A tyrosine on a surface loop, next to a helix bearing both charged and nonpolar side chains, marks our site on the MmcQ/YjbR family DNA-binding protein of Actinomyces bowdenii. The binder is a nanobody of 117 residues.

Target sequence: MAIAAGISFLFYSTVIYDSRETISQDLFLHERYLFHNPRDVTLRTCNIDLPCVWASASDESTVMKFESKEDARLAANSLPNSRQSNWLVIRFHPNKLTDAEKVEFMKVVDGIYHSEDAWFD

Starting nanobody: QVQLQESGGGLVQAGGSLRLSCAASGSISSDYAMGWYRQAPGKQRELVAVISSVSIYYADSVKGRFTISRDNAKNTVYLQMDSLRPEDTAVYYCNAFDLRHPFREYWGQGTQVTVSS

Modelled complex:
């Protein structure tokens, strides 16, 4: 009983409480480093092309959020020039960012959770 | 904790030049971006320029006239502003963030730039 309850609690805690699962589109509707002139493309992208929850496009890339990491993985595997970060898939537009800039943008995307949760200063 | 201190603002005639400086103090990693925003009275704050180890960006309104650069030894970013126009009149704010904590931004208090006709 205690072992089963402990396992259930750990599974619940590690699956349900990851705040990146509910990441807001608002973070990608404003000018950001390597993400310029953003606009909401949810209706065009998520209802027709992909099963995303929301999508934002900039001059440089389109960021799409999915309900599950598996859906994000499948989308990333099917799209050219794309990278997955948890529930997000970033599709890089051709000839907009260098490879080094793409790496830096992925650091920004991967760091969203840490910038909210890792306030050590 | 990072603190940013701007300097170099002032009054200059149109066609003139100014150089803004922004010194960062405190612990800042080598993997960071710094930049400049400006806000004119009655207008929204707008991005002017950003520099990182791999990228430099300029707003269209300042391309060819402004140059951003960084001195890593001094943790200082500069904005060289040439061919100044009255519409460049604004408070200029320095901004910085660590790429691994991108929504924890640091801001300076601003420096006034006034370009007279």
């Amino acid at each position: 009983m205690a072992i089963a309850a402990g396992i259930s609690f750990l599974f619940y805690s590690t699956v349900i409480y990851d705040s990146r699962e509910t990441i807001s589109q608002d973070l990608f509707l404003h000018e950001r480093y390597l993400f310029h002139n953003p606009r909401d493309v949810t209706l065009r992208t998520c209802n027709i092309d992909l099963p995303c929850v929301w999508a934002s496009a900039s001059d440089e890339s389109t960021v799409m959020k999915f309900e599950s990491k598996e859906d994000a993985r499948l989308a990333a595997n099917s799209l050219p020039n794309s990278r997955q970060s948890n529930w997000l898939v970033i599709r890089f537009h051709p000839n907009k960012l260098t490879d080094a800039e793409k790496v830096e943008f992925m650091k920004v995307v991967d760091g969203i959770y840490h910038s909210e949760d890792a306030w050590f200063d | 904790q990072v603190q940013l201190q701007e300097s170099g603002g002032g009054l200059v005639q149109a066609g003139g030049s100014l150089r803004l400086s922004c010194a960062a103090s405190g612990s800042i990693s080598s993997d960071y971006a710094m930049g400049w925003y400006r806000q004119a009275p009655g207008k929204q704050r707008e991005l002017v320029a950003v520099i990182s180890s791999v990228s430099i960006y300029y707003a269209d309104s300042v391309k060819g006239r402004f140059t951003i650069s960084r001195d890593n030894a001094k943790n200082t970013v500069y904005l060289q502003m040439d061919s100044l126009r009255p519409e460049d009149t604004a408070v200029y704010y320095c901004n910085a963030f660590d790429l691994r904590h991108p929504f924890r931004e640091y801001w300076g208090q601003g420096t006034q730039v006034t370009v007279s006709s």

Every structure and binding outcome here is a prediction, with no experimental affinity data behind it. Numbering runs sequentially along each chain, without an antibody scheme. All changes are in the nanobody, and each variant is compared with the parent sequence, the best design so far.

Q: H101 in CDR3 only grazes the target's S115 and A118. Before H101Y goes on an order sheet, should we expect it to hurt binding?

A: Yes, predicted binding suffers badly, and no reliable pose emerges. Such faint contacts explain little, though the larger ring may disturb the loop.

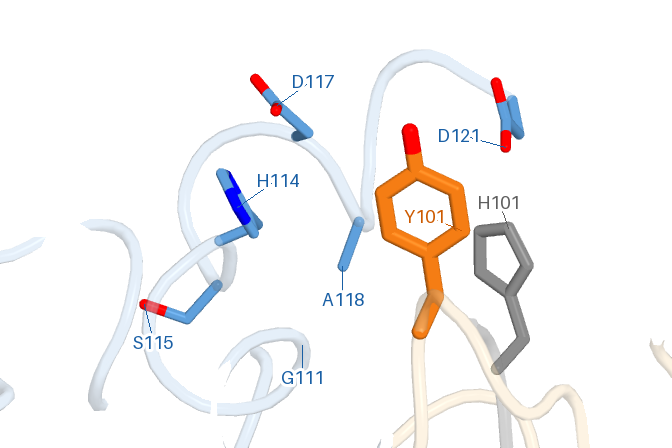
H101Y near the target's S115 and A118, with the old side chain gray, the new one orange and target residues blue. Each close-up shows one of several predicted models, with close polar atoms joined by dashes; the description keeps to bonds found in a majority of the models.

Q: S52 in CDR2 hydrogen-bonds to the target's Y33 and E104. In CDR3, L99 lies against target Y33, E104, K107 and V108, and P102 against V108 and G111. Does S52A+L99M+P102I cost us predicted binding?

A: Yes, a great deal, and the complex becomes uncertain. Polar and nonpolar contacts are altered together, so no single change takes the blame.

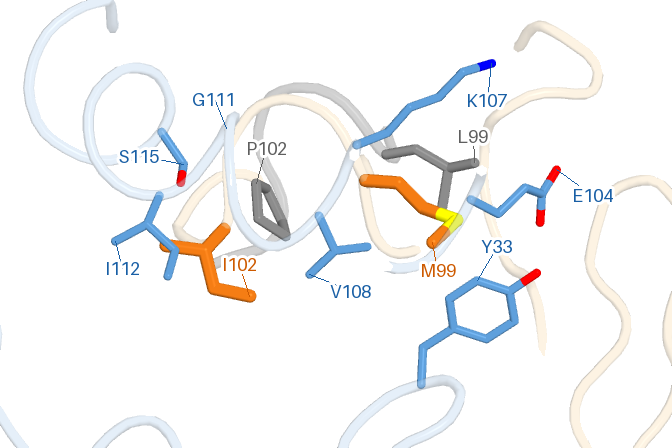
P102I and L99M laid onto the parent's pose, near target Y33, V108 and G111.

Q: V54 in CDR2 rests on the target's helix at A100, E101 and E104. Is V54N predicted to bind more strongly than the parent sequence, or more weakly?

A: Far more weakly, with no dependable pose. Valine probably fits the alanine and the glutamates' carbon stems in a way that a polar amide cannot.

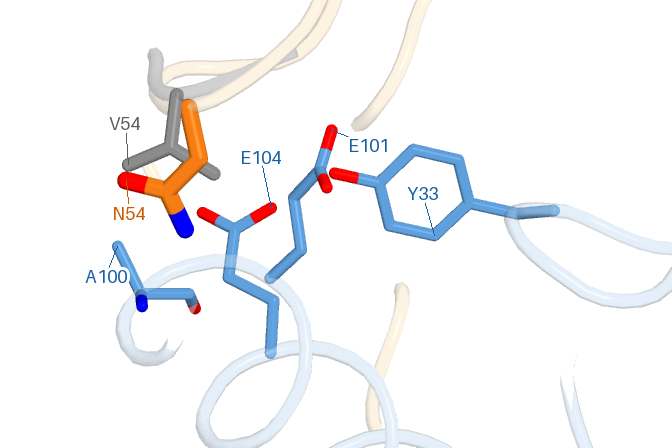
V54N laid onto the parent's pose, beside target A100, E101 and E104.

Q: V54T+P102H+Y106W alters that same valine, the proline on target V108 and G111, and a CDR3 tyrosine with no steady contact. Should we expect it to hurt?

A: Yes, modelled binding drops sharply and the placement is unclear. Two nonpolar contacts become more polar, a plausible cause, but the three effects cannot be separated.

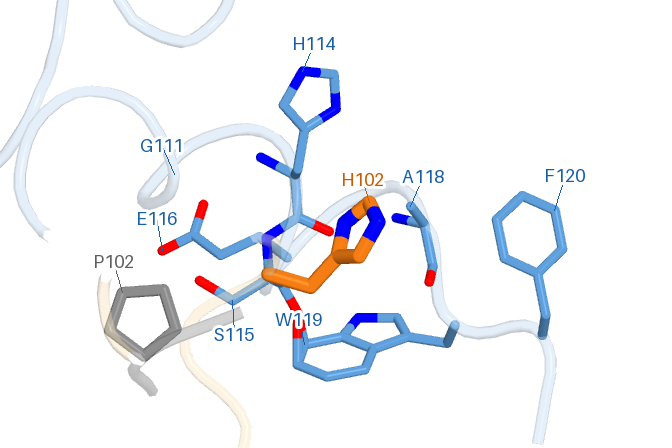
P102H laid onto the parent's pose, near target G111, H114 and S115.

Q: L99 reaches from the target's Y33 across to E104, K107 and V108. Does L99R cost anything?

A: Yes, much of the predicted binding is lost, along with any clear pose. Arginine might pair with target E104, but it likely brings charge onto a nonpolar patch and close to K107.

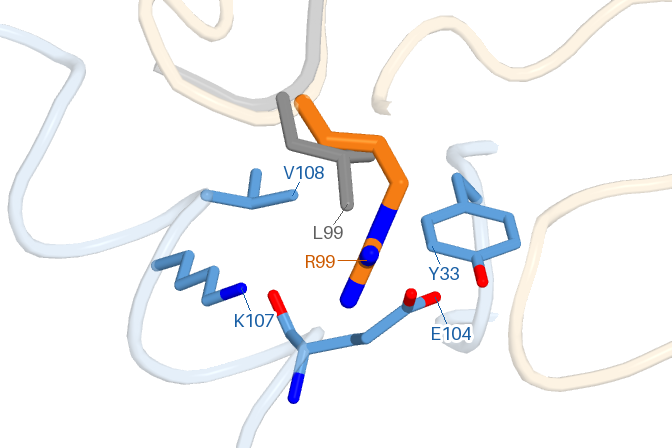
L99R laid onto the parent's pose, among target Y33, E104, K107 and V108.

Q: V54L keeps a hydrocarbon where valine meets target A100, E101 and E104. Do we expect a stronger binder or a weaker one?

A: A much weaker one, which the prediction cannot place reliably. Taken with asparagine, this suggests that valine's short, branched shape matters and that being nonpolar is not enough.

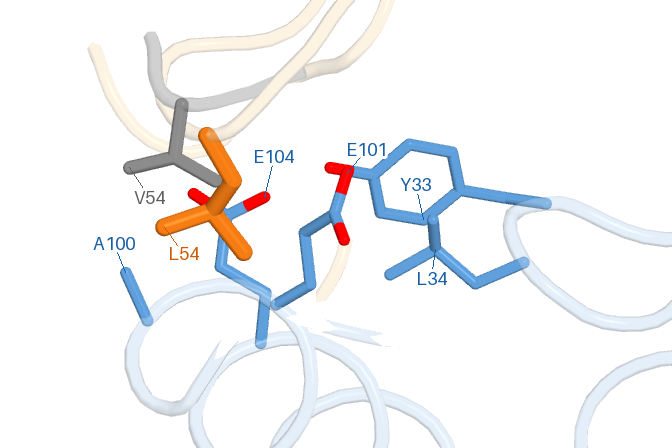
V54L laid onto the parent's pose, beside target A100, E101 and E104.

Q: D31 in CDR1 forms a salt bridge with target K107, P102 touches V108 and G111, and R104 in CDR3 leans on the target's D121. Does D31F+P102V+R104S hurt?

A: Yes, predicted binding suffers and the pose is in doubt. Phenylalanine cannot keep the salt bridge, which may contribute, although that change is not isolated.

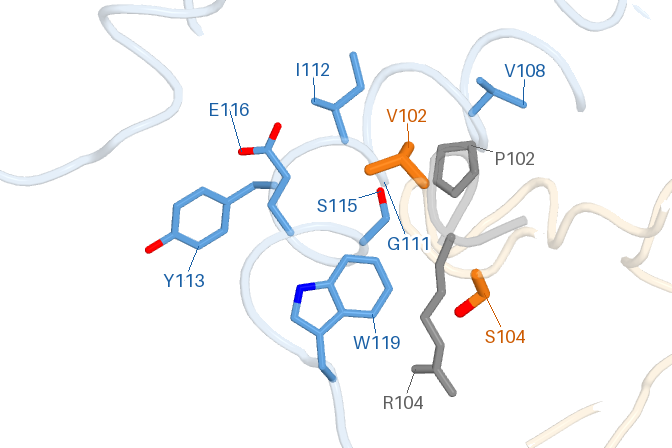
P102V and R104S laid onto the parent's pose, near target V108, G111 and I112.

Q: S52G strips away the side chain that hydrogen-bonds to target Y33 and E104. Does that cost us binding?

A: No, predicted binding holds about level. Glycine scarcely touches target Y33, but the nanobody's V54 backbone now bonds to E104, while S55 rests on Y33 and bonds to it through the backbone. These neighbours seem to compensate. With no gain, the parent sequence keeps serine.

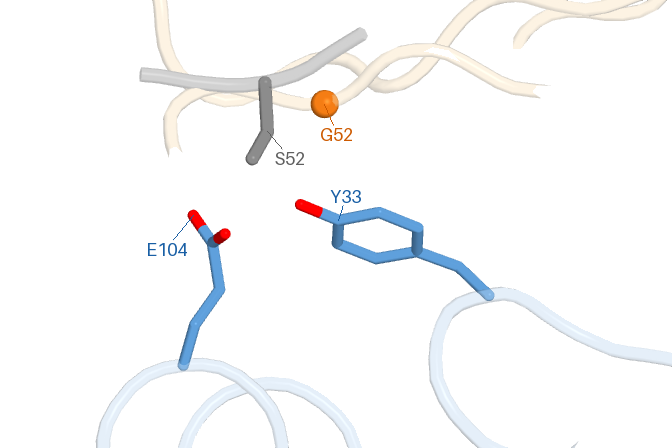
S52G beside target Y33 and E104.

Q: In CDR3, P102 meets target V108 and G111, F103 meets L27, R32 and I112, and R104 meets D121. Is P102V+F103Y+R104Y the stronger binder or the weaker?

A: The weaker, by prediction, and it has no trustworthy pose. Replacing three consecutive residues, including a rigid proline, may reshape the loop.

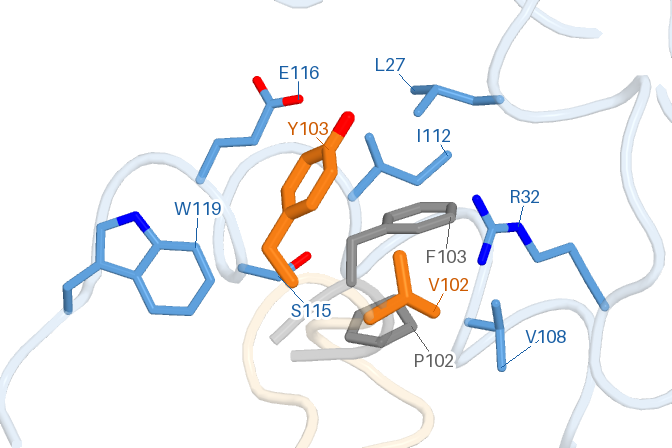
F103Y and P102V laid onto the parent's pose, near target L27, R32, V108 and I112.

Q: S52E puts an acid in place of the serine bonded to target Y33 and E104. Should we expect harm?

A: Yes, predicted binding falls steeply, leaving no settled pose. Since glycine is tolerated, the likely trouble is added bulk and a negative charge facing target E104.

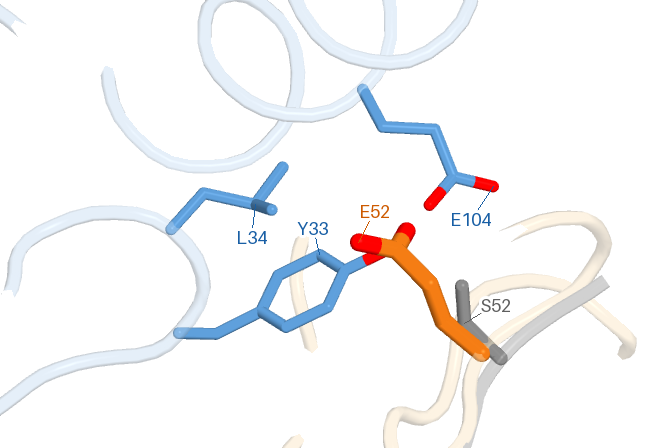
S52E laid onto the parent's pose, near target Y33, L34 and E104.

Q: S53 in CDR2 also hydrogen-bonds to target E104. Does S53T cost us anything?

A: No, it gains predicted binding and becomes the parent sequence. Threonine keeps the same bond, so the contacts do not explain the gain; its branch may steady the loop.

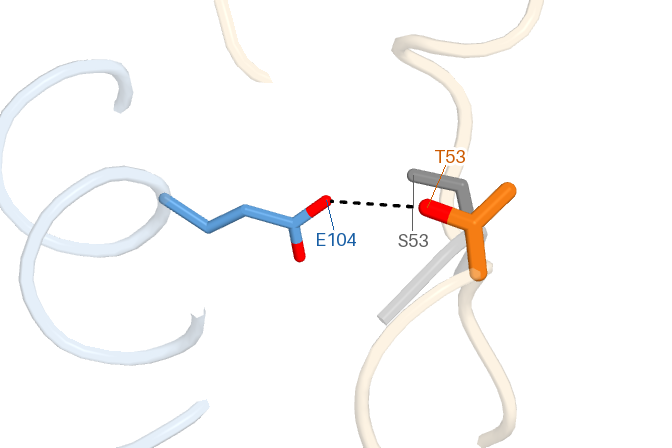
S53T beside target E104.

Q: F103 now sits against the target's L27 and I112. Does F103Y make a stronger binder or a weaker one?

A: A far weaker one in the model, without a convincing pose. The only addition is a hydroxyl, which may find neither room nor a partner among these nonpolar residues.

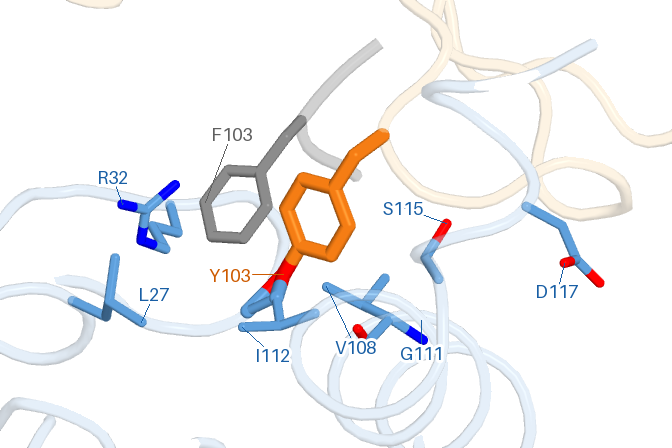
F103Y near target L27, R32 and I112.

Q: V50 in CDR2 touches target Y33, T53 bonds to E104, and F103 contacts L27 and I112. Does V50A+T53S+F103Y hurt?

A: Yes, predicted binding suffers heavily and no pose is secure. F103Y does that alone, and T53S undoes a gain, so we learn little about V50A.

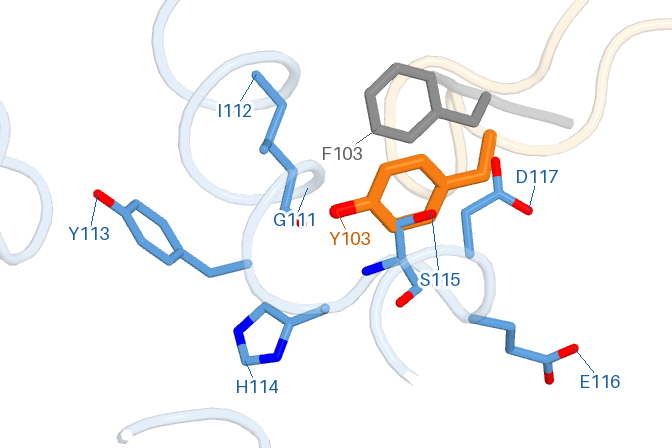
F103Y laid onto the parent's pose, near target G111, I112 and Y113.

Q: F97 in CDR3 presses on the target's Y33. Does F97W cost us binding?

A: Yes, the computed loss is large and the pose unresolved. Several nanobody side chains already surround that tyrosine, and tryptophan probably overcrowds it.

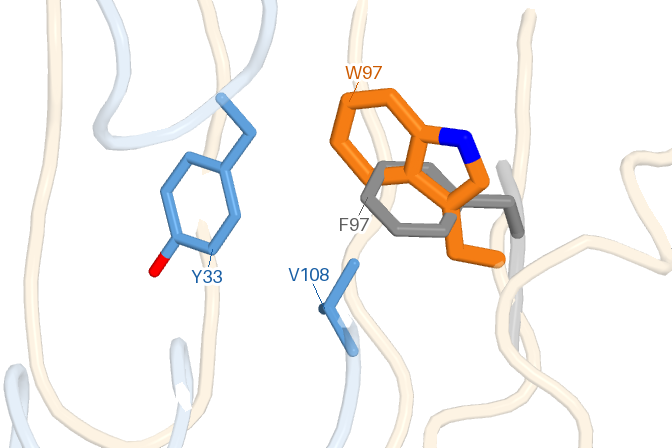
F97W near target Y33 and V108.

Q: Now take S52A by itself, removing the hydroxyl that bonds to target Y33 and E104. Stronger or weaker?

A: Much weaker, as predicted, with no firm placement. Glycine lacks the hydroxyl too, so perhaps alanine loses the bonds while also obstructing the backbone adjustment that glycine allows.

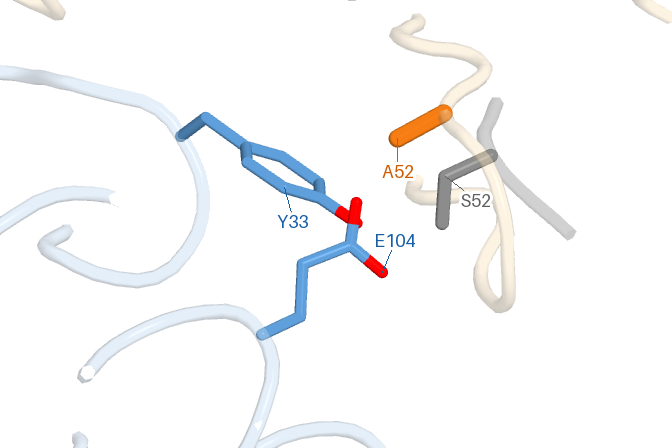
S52A beside target Y33 and E104.

Q: The nanobody's D31 pairs with target K107, its A33 in CDR1 touches the target's Y33, and its Y57 in CDR2 lies on target H36. Does D31E+A33Y+Y57F hurt?

A: Yes, predicted binding drops a long way and the complex is ill defined. A large ring replacing alanine could crowd the target's tyrosine, but the other changes may share responsibility.

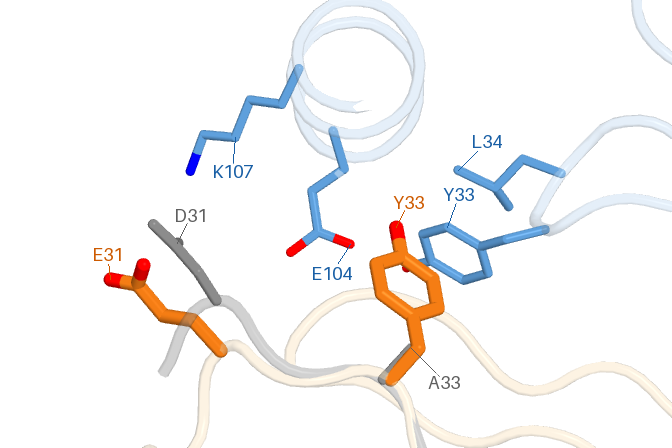
A33Y and D31E laid onto the parent's pose, near target Y33, E104 and K107.

Q: In CDR3, F97 touches target Y33, R100 sits near the like charge of K107, and F103 contacts L27 and I112. Does F97L+R100S+F103M cost us anything?

A: No, predicted binding improves, and all three changes enter the parent sequence. The pose shifts: L97 still touches target Y33, S100 has no steady contact, and M103 settles on V108 and G111. In exchange, L99 leaves target Y33 and V108, P102 leaves V108, and D31 nears the like-charged E104. Relieved repulsion from K107 and slimmer side chains may both help, but none is tested alone.

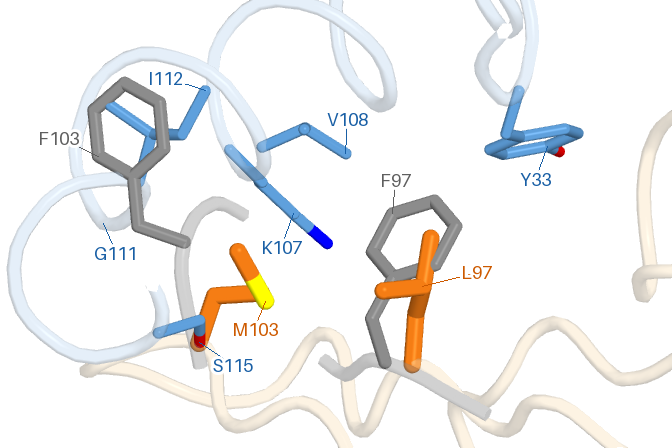
F103M and F97L, with the old binder laid onto the new pose, near target Y33, V108 and G111.

Q: V50A on its own shortens the valine that touches target Y33. Is this a stronger binder than the parent sequence, or a weaker one?

A: A stronger one, by prediction, and it is kept. Alanine still contacts the tyrosine, and the backbone of framework residue L47 gains a hydrogen bond to target E31. The smaller side chain may let the target's loop come closer.

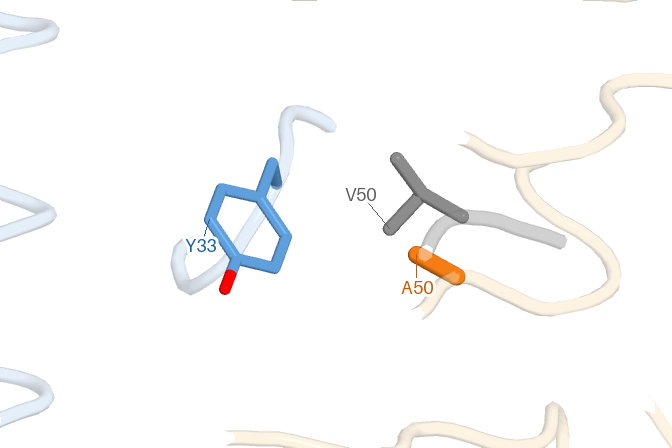
V50A beside target Y33.

The best design overall carries V50A+S53T+F97L+R100S+F103M. It is predicted to bind far better than the start, with moderate confidence in the modelled interface.

Final nanobody: QVQLQESGGGLVQAGGSLRLSCAASGSISSDYAMGWYRQAPGKQRELVAAISTVSIYYADSVKGRFTISRDNAKNTVYLQMDSLRPEDTAVYYCNALDLSHPMREYWGQGTQVTVSS

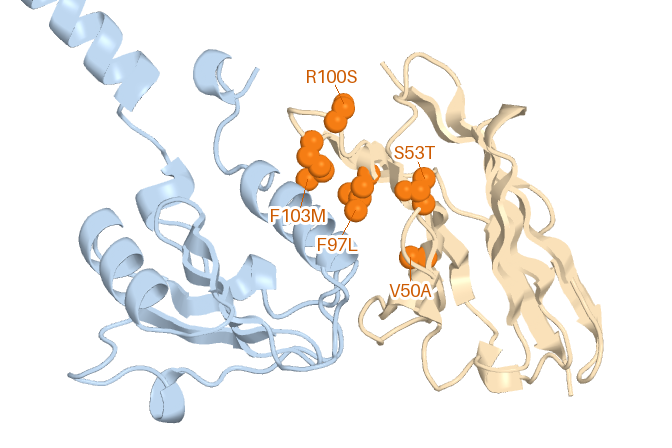
The final complex, with the target pale blue, the nanobody pale orange and the changed side chains as orange spheres.

So what does this target want? The predictions favor surrounding its Y33 with small or moderate side chains, here the nanobody's A33, A50, S52, S55 and L97. Along the target's helix they favor polar partners for the charges: S52 for E104, S55 for E101 and D31 for K107. Threonine is preferred to serine at nanobody position 53, although its bond to E104 is not a steady feature of the final model.

Nonpolar contacts need the proper shape: compact V54 on target A100, E101 and E104, L99 along E104 and K107, and flexible M103 on V108 and G111. The nanobody's Y57 on target H36 and its L47 backbone bond to target E31 complete the interface.

The predictions argue against extra bulk around the target's Y33 and against like charges facing E104 or K107, though the final design tolerates D31 near E104. In the nanobody, they also disfavor alanine at 52, asparagine or leucine at 54, and tyrosine at 101 or 103.